User: The target is the ribosomal silencing factor RsfS from an Omnitrophica bacterium, and the binder is a nanobody.

Target sequence: MLPKKIATTIRELAEDKKAEDVLILDVKKQSSFAHYFIITHGNTERHVTAIAENIASEMKKKGEPAWQVEGLRESKWVLLDFGSVVVHVFLKDIREFYALERLWGDAKRI

Starting nanobody: QVQLVESGGGLVQPGRSLRLSCAASGYTLHIFLMAWYRQAPGKQRELVASILIDGRTKYADSVKGRFTISRDNGKNTVYLQMNSLKPEDTAVYYCNVNFNDYWGQGTQVTVSS

Predicted starting complex, target first:
């Protein structure tokens, strides 16, 4: 699949699990390793787990398995690496504290 | 898998300085956040300082002006320069990356006369 299609598919999968404030950043100009970052949050650790596991499972079924998944055990900040697309699923208060999306404040939003 | 190795702790007198380092090894494509925590006996682990990949820092109020966090992105290494040490700084110091599940052994800092 093309990187943009991977990113939009993952947004749909996150929304299917009621992920909040799903943000896709076009980081091709800001990043040497990814084309898109996806940033979203869940309200509880279990909600974060549900979002992350759905993305990982459904993307695997579509032939695009994650290269690496980190942080799923505690589900406070789950990172799913699809190569050209990197997904961050935060617990809400962790997202607010670190404000990671500000690192790429000039990136185009999709 | 990620491994975290803290070093640089020791026993020092009040008012002296120590420099901690922590190397992250293993495979992770992006380390956006590196942080130092500390845990004194009978207390919860607390955030001491954090640094984002773009250089933004945060400090606990109890260490502002005395401690400085820095990072070397090429080596995946975070440092904590601790000046004007006080007995209250006595703890095991741990580093962490991306607020994730992995913790190292920590390094003991003891500040005593």
């Amino acid at each position: 699949m093309l990187p943009k299609k991977i990113a939009t598919t993952i947004r749909e999968l996150a929304e299917d699990k009621k992920a909040e404030d799903v943000l896709i950043l076009d980081v091709k100009k800001q990043s040497s390793f990814a084309h898109y970052f996806i940033i979203t949050h869940g309200n509880t650790e279990r909600h974060v787990t549900a979002i992350a596991e759905n993305i990982a499972s459904e993307m695997k079924k579509k032939g695009e398995p994650a290269w690496q998944v980190e942080g799923l055990r505690e589900s406070k900040w789950v990172l799913l690496d699809f190569g050209s697309v990197v997904v961050h699923v935060f617990l809400k208060d962790i997202r607010e504290f670190y404000a990671l999306e500000r690192l790429w404040g000039d990136a185009k939003r999709i | 898998q990620v491994q975290l190795v803290e070093s640089g702790g020791g026993l020092v007198q009040p008012g002296r300085s120590l420099r901690l380092s922590c190397a992250a090894s293993g495979y992770t494509l992006h380390i956006f956040l590196m942080a130092w925590y500390r845990q004194a006996p009978g207390k919860q682990r607390e955030l001491v300082a954090s640094i984002l990949i773009d250089g933004r820092t945060k400090y606990a109020d109890s260490v502002k002006g005395r401690f400085t966090i820095s990072r070397d992105n090429g080596k995946n290494t975070v440092y904590l320069q601790m000046n004007s040490l006080k007995p209250e700084d006595t703890a095991v110091y741990y580093c962490n990356v991306n607020f994730n599940d992995y913790w190292g052994q920590g390094t003991q800092v003891t500040v005593s006369s």

What is the site like?

Expert: The target's strands present W77 and L79 alongside polar Q68, E70 and D81, while its helices add F97, Y98, R102, L103 and W104. Numbering is sequential along each chain, with no antibody scheme. All structures and binding changes here are computed predictions, not laboratory measurements.

User: The first step is I31L+L52F. What does it do?

Expert: Binder I31 has no steady contact, and L52 only grazes target Y98 and L100. Predicted affinity is lower, so the starting design remains the parent sequence, the best so far, on which the next step builds. No reliable pose emerges to show which mutation is responsible.

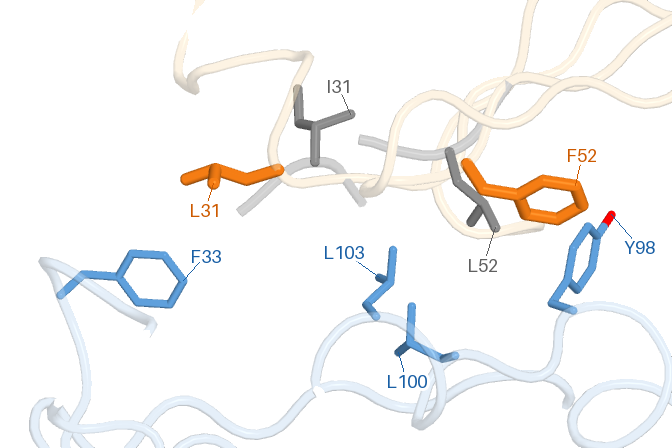
L52F and I31L are overlaid on the earlier pose, with old side chains gray, new ones orange, and target F33, Y98, L100 and L103 blue. Here and below, any dashes link polar atoms that lie close in one sampled model; only those that persist from model to model count as bonds in the text.

User: What about R56V, in CDR2?

Expert: Binder R56 sits close to another positive charge, target R102. Computed binding goes up, and R56V enters the parent sequence. Valine rests against R102, probably relieving repulsion, and binder D101 gains a hydrogen bond to the backbone of target L72.

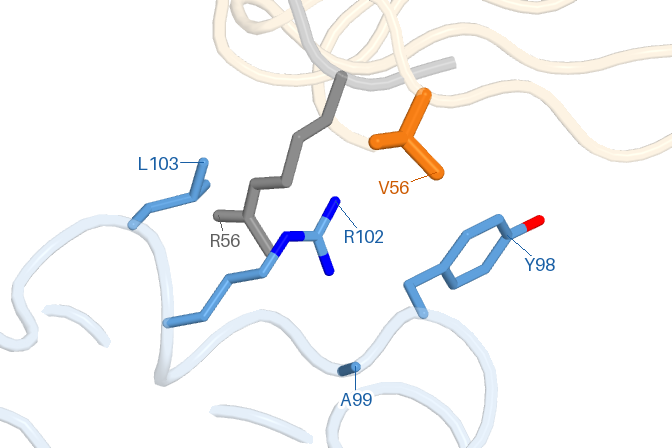
R56V is shown with target Y98, A99, R102 and L103.

User: And S50G+D101N?

Expert: Binder S50 brushes target Y98, while D101 in CDR3 hydrogen-bonds to the target backbone at L72, R73 and E74. The pair has lower predicted affinity and is dropped. Its pose is uncertain. Neutral asparagine may hold that loop less well, or glycine may loosen CDR2.

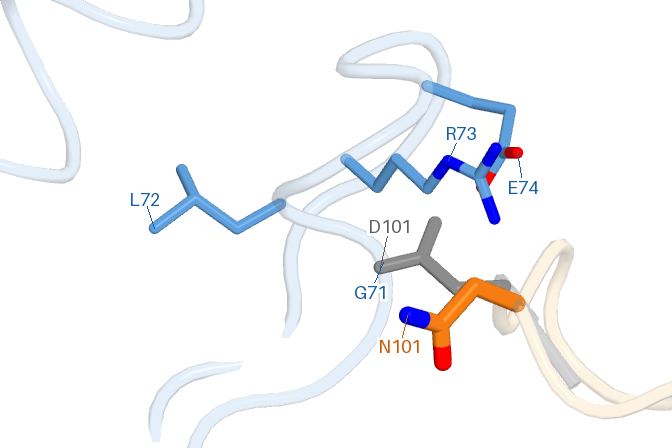
D101N appears beside target G71, L72, R73 and E74.

User: How does V56D+K58M fare?

Expert: Binder V56 touches target R102, and K58 lies against F97 and Y98, hydrogen-bonding to the F97 backbone. Computed binding goes down, so the parent sequence stands. D56 forms a salt bridge with R102, but M58 keeps only the F97 packing. The new bridge may not repay the lysine's lost contacts.

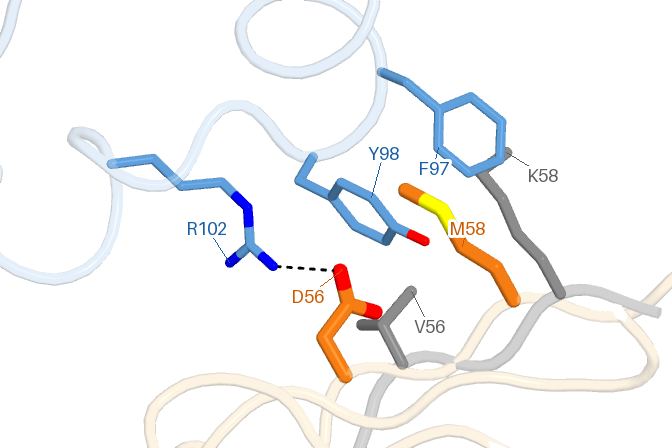
K58M and V56D are drawn with target F97, Y98 and R102.

User: What happens with D54E+N98L?

Expert: Binder D54 makes a salt bridge with target R102, and binder N98 meets target L79. Predicted affinity is far lower, and neither mutation is kept. The variant cannot be placed reliably. Glutamate's extra length might misalign the bridge, though the leucine could equally be at fault.

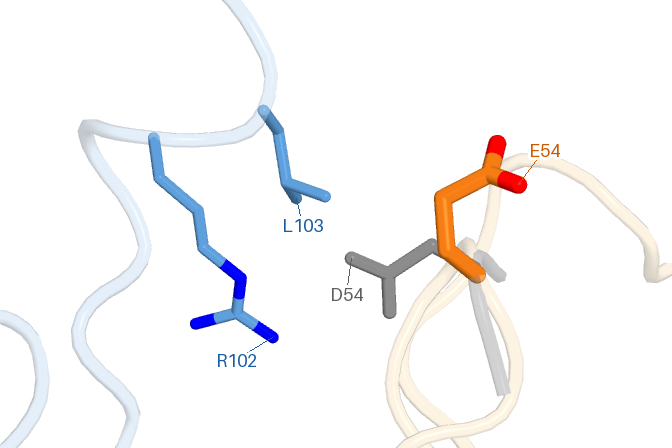
D54E is overlaid on the earlier pose near target R102 and L103.

User: What does L33Q do in CDR1?

Expert: Binder L33 nestles against target W77 and Y98. Computed binding goes down sharply, so leucine stays. There is no dependable pose, but a polar amide probably suits these aromatic rings poorly, since burying it means stripping away water.

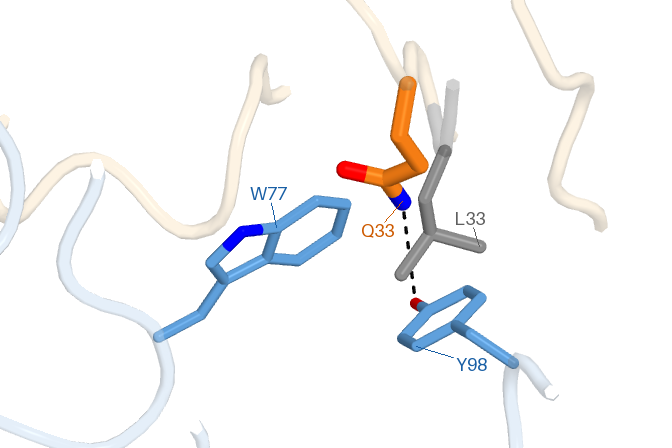
L33Q is shown with target W77 and Y98.

User: And the step L52G+N100V?

Expert: Binder L52 contacts target L100, and binder N100 hydrogen-bonds to target E70. With much lower predicted affinity, the pair is discarded. No trustworthy pose results. Glycine removes a nonpolar side chain and valine removes a hydrogen-bonding group, so either could matter.

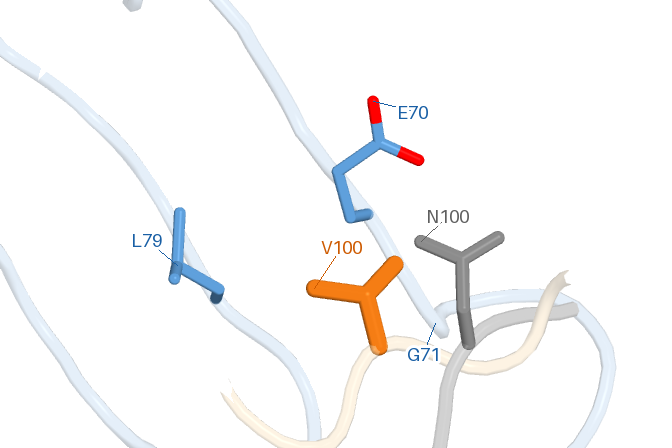
N100V appears with target E70, G71 and L79.

User: What comes of L29F+N98M?

Expert: Binder L29 lies on target L79 and D81, and N98 also touches L79. Computed binding goes down, leaving the parent sequence as it is. F29 now meets Q68 and D81, and M98 retains L79, while binder Y27, F32 and F99 lose contact with target E70, L103 and K76, respectively. The pair may unsettle its neighbours, but neither mutation can be singled out.

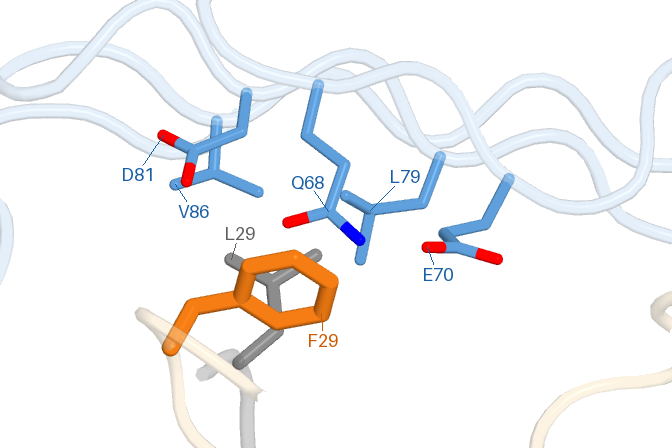
L29F is drawn among target Q68, E70, L79, D81 and V86.

User: How about F32I+I53E?

Expert: Binder F32 sits against target F37, W77, L103 and W104, while I53 skims L103. Predicted affinity is about the same, and the pair is not adopted. The smaller I32 keeps only W77 and W104, but E53 leans on L103, perhaps offsetting the loss.

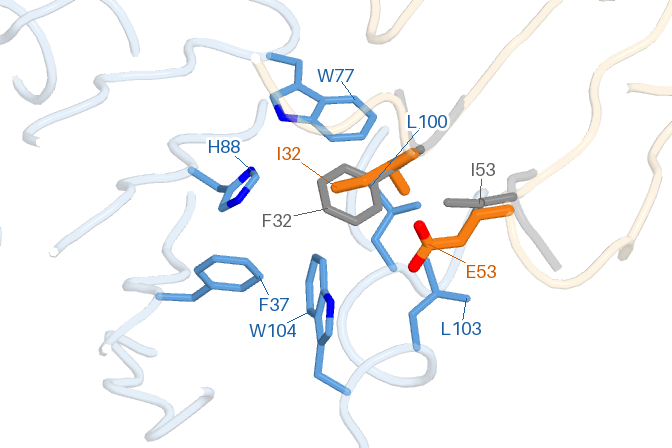
F32I and I53E are shown with target F37, W77, H88, L100, L103 and W104.

User: What is the effect of T28P?

Expert: Binder T28 hydrogen-bonds to target Q68. Computed binding goes down steeply, and proline is rejected. The pose is unresolved, but proline restricts the backbone and lacks an amide hydrogen, so it may distort CDR1.

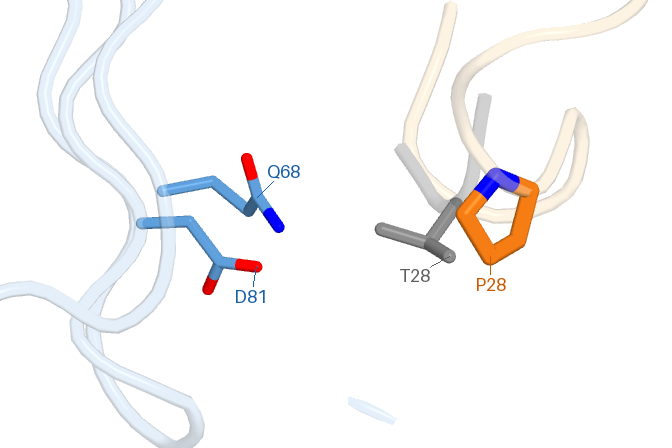
T28P appears beside target Q68 and D81.

User: And F32W?

Expert: Binder F32 touches the hydrophobic cluster of target F37, W77, L103 and W104. Predicted affinity is higher, so F32W joins R56V in the parent sequence. Tryptophan keeps those contacts and also reaches L79 and H88, suggesting that its larger ring fills the space more completely.

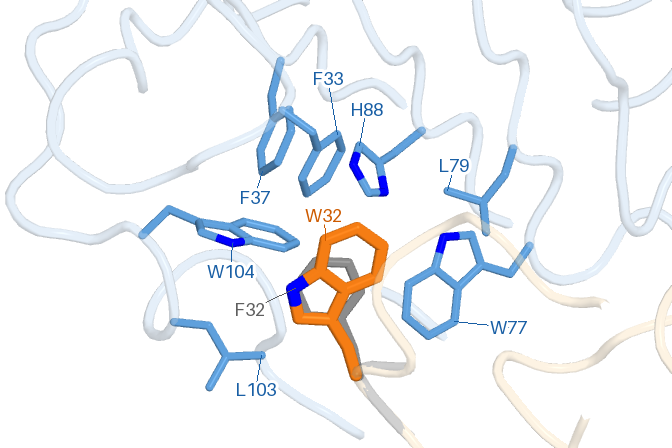
F32W is drawn among target F33, F37, W77, L79, H88, L103 and W104.

User: What does T28Y change?

Expert: It replaces the binder threonine that hydrogen-bonds to target Q68. Computed binding is essentially level, and the parent sequence keeps T28. Tyrosine makes only glancing contact with Q68, so that hydrogen bond seems dispensable.

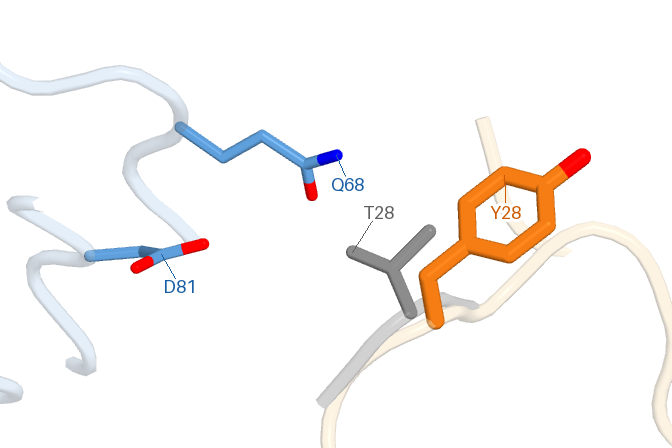
T28Y is shown with target Q68 and D81.

User: How does Y27R+F99N turn out?

Expert: Binder Y27 rests on target E70, and F99 in CDR3 covers K76, W77, I94 and Y98. Predicted affinity hardly moves, and the pair is set aside. N99 retains only W77, while R27 hydrogen-bonds to Q68. Binder W32 and L47 also pick up target L100 and F97, so gains may balance losses.

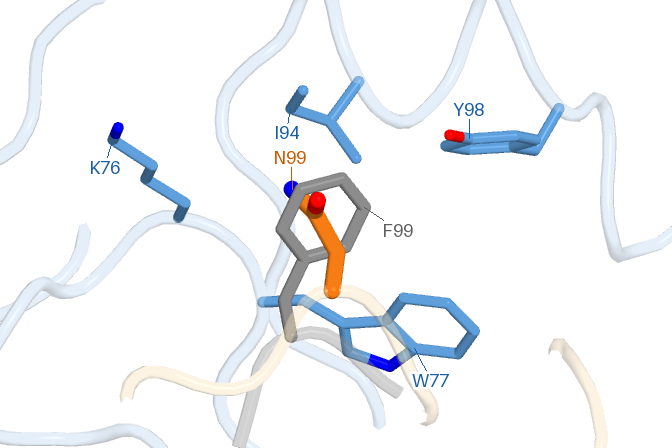
F99N appears with target K76, W77, I94 and Y98.

User: What about I53N+D54E?

Expert: Binder I53 lightly touches target L103, and D54 pairs with R102. Computed binding goes down a long way, so both original residues stay. No credible pose explains it. D54E is shared with an earlier large drop, which casts suspicion on the longer acid without isolating it.

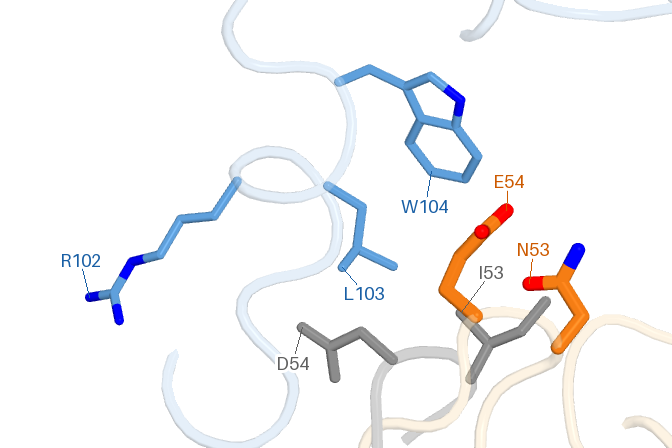
D54E and I53N are drawn near target R102, L103 and W104.

User: And K58F?

Expert: Binder K58 lies along target F97 and Y98. Predicted affinity is far lower, and lysine is retained. F58 meets Y98 and L100 instead, and binder W32, N98 and F99 lose target L103, W77 and K76, respectively. The rigid ring may shift the nanobody, at a cost that a new salt bridge from binder D101 to target R73 does not cover.

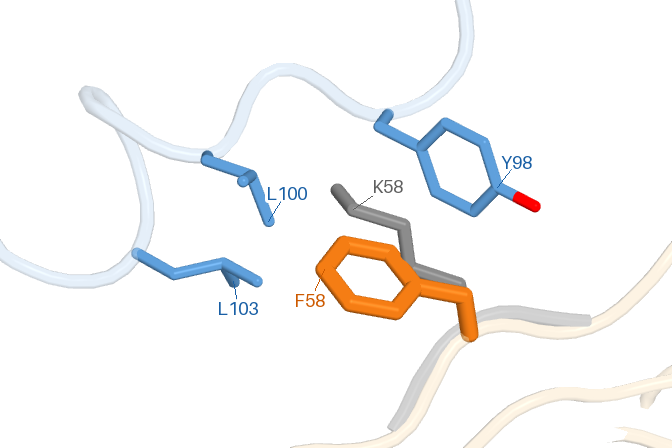
K58F is shown with target Y98, L100 and L103, the old binder overlaid on the new pose.

User: What does the step T28Y+L29F give?

Expert: Binder T28 hydrogen-bonds to target Q68, and L29 touches L79, D81 and V86. Computed binding goes up greatly, and both mutations enter the parent sequence. Y28 lies against Q68 and hydrogen-bonds to D81, while F29 spreads over Q68, E70, L79, L80, D81 and V86. Since T28Y alone changes little, F29 appears to bring the gain, probably by covering more of the strands. It may need Y28 or W32, however, as L29F+N98M lowers predicted affinity in a sequence with neither.

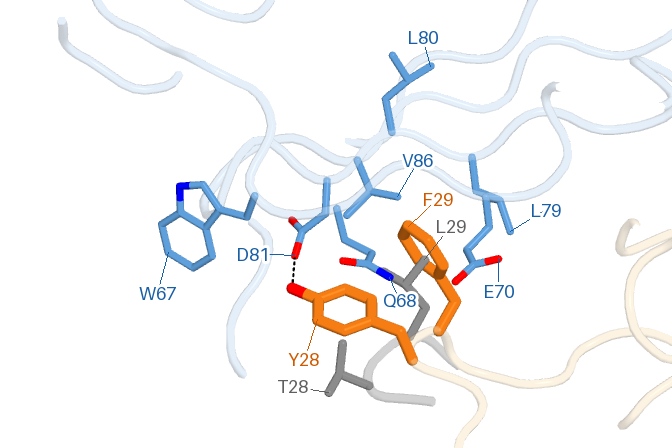
L29F and T28Y appear with target W67, Q68, E70, L79, L80, D81 and V86.

User: What happens in CDR3 with F99L+N100Q?

Expert: Binder F99 contacts target K76, W77, I94 and Y98, while N100 now scarcely reaches E70. Predicted affinity is higher, and the pair is carried forward. L99 keeps all but K76, and Q100 rests on E70 and hydrogen-bonds to the backbone of G71 and W77. Binder Y27 and Y102 also gain hydrogen bonds to E70, although D101 loses its bond to L72. Glutamine's longer reach plausibly helps, but the mutations are not tested separately.

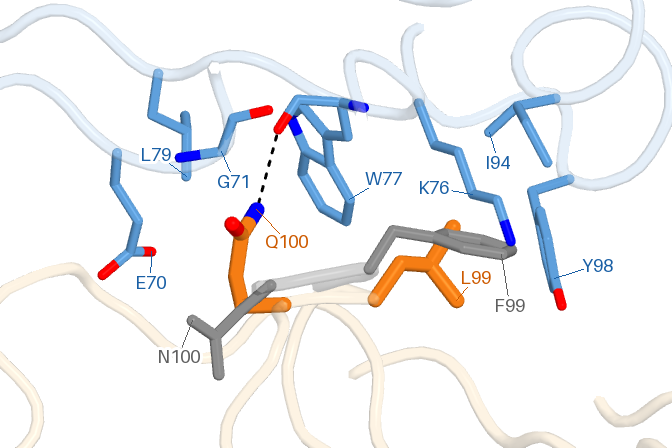
F99L and N100Q are drawn with target E70, G71, K76, W77, L79, I94 and Y98.

User: And Y28Q+D54K?

Expert: Binder Y28 touches target Q68 and hydrogen-bonds to D81, while D54 bridges to R102 and contacts L103. Computed binding goes down, so the parent sequence holds. Q28 merely brushes Q68, and K54 touches L103 and W104, trading the salt bridge for a hydrogen bond to the L103 backbone. Losing the ring, the charge pair or both probably accounts for the decline.

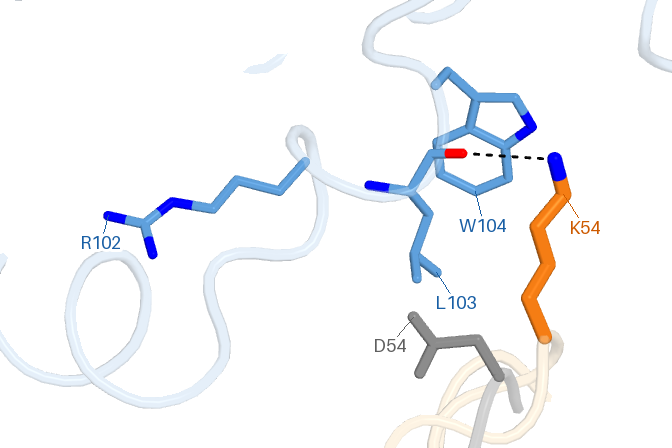
D54K is shown beside target R102, L103 and W104.

User: Which design is best overall, and what does this target want?

Expert: The best carries T28Y+L29F+F32W+R56V+F99L+N100Q. Its predicted affinity is far higher than the starting design's, and its interface is modelled with confidence.

Final nanobody: QVQLVESGGGLVQPGRSLRLSCAASGYYFHIWLMAWYRQAPGKQRELVASILIDGVTKYADSVKGRFTISRDNGKNTVYLQMNSLKPEDTAVYYCNVNLQDYWGQGTQVTVSS

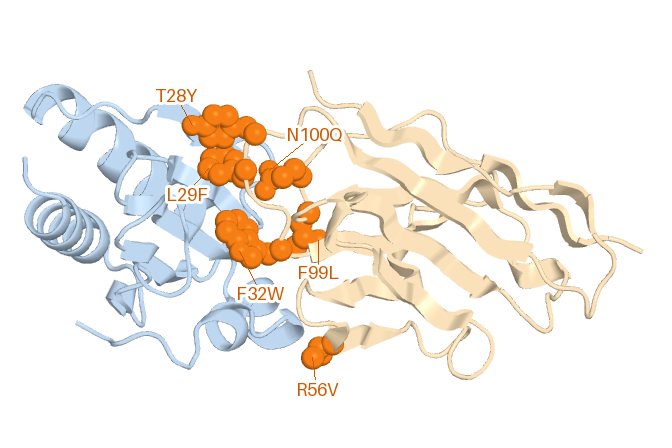
The whole final complex shows the target in pale blue and the binder in pale orange, with side chains that differ from the start as orange spheres.

The predictions favor an aromatic CDR1: tyrosine at 28 with phenylalanine at 29 over target Q68, L79 and D81, and tryptophan at 32 among F37, W77 and W104. Leucine at 33 keeps a nonpolar surface against W77 and Y98. In CDR2 they favor aspartate at 54 and neutral valine at 56 beside target R102, with lysine at 58 reaching the F97 backbone. In CDR3 they favor leucine at 99 on target W77, I94 and Y98, together with glutamine at 100 bonding to the target backbone.

They argue against proline at binder position 28, glutamine at 33, arginine at 56 and phenylalanine at 58. Replacing binder L52 or D54 also looks unfavorable, though that evidence comes only from paired mutations.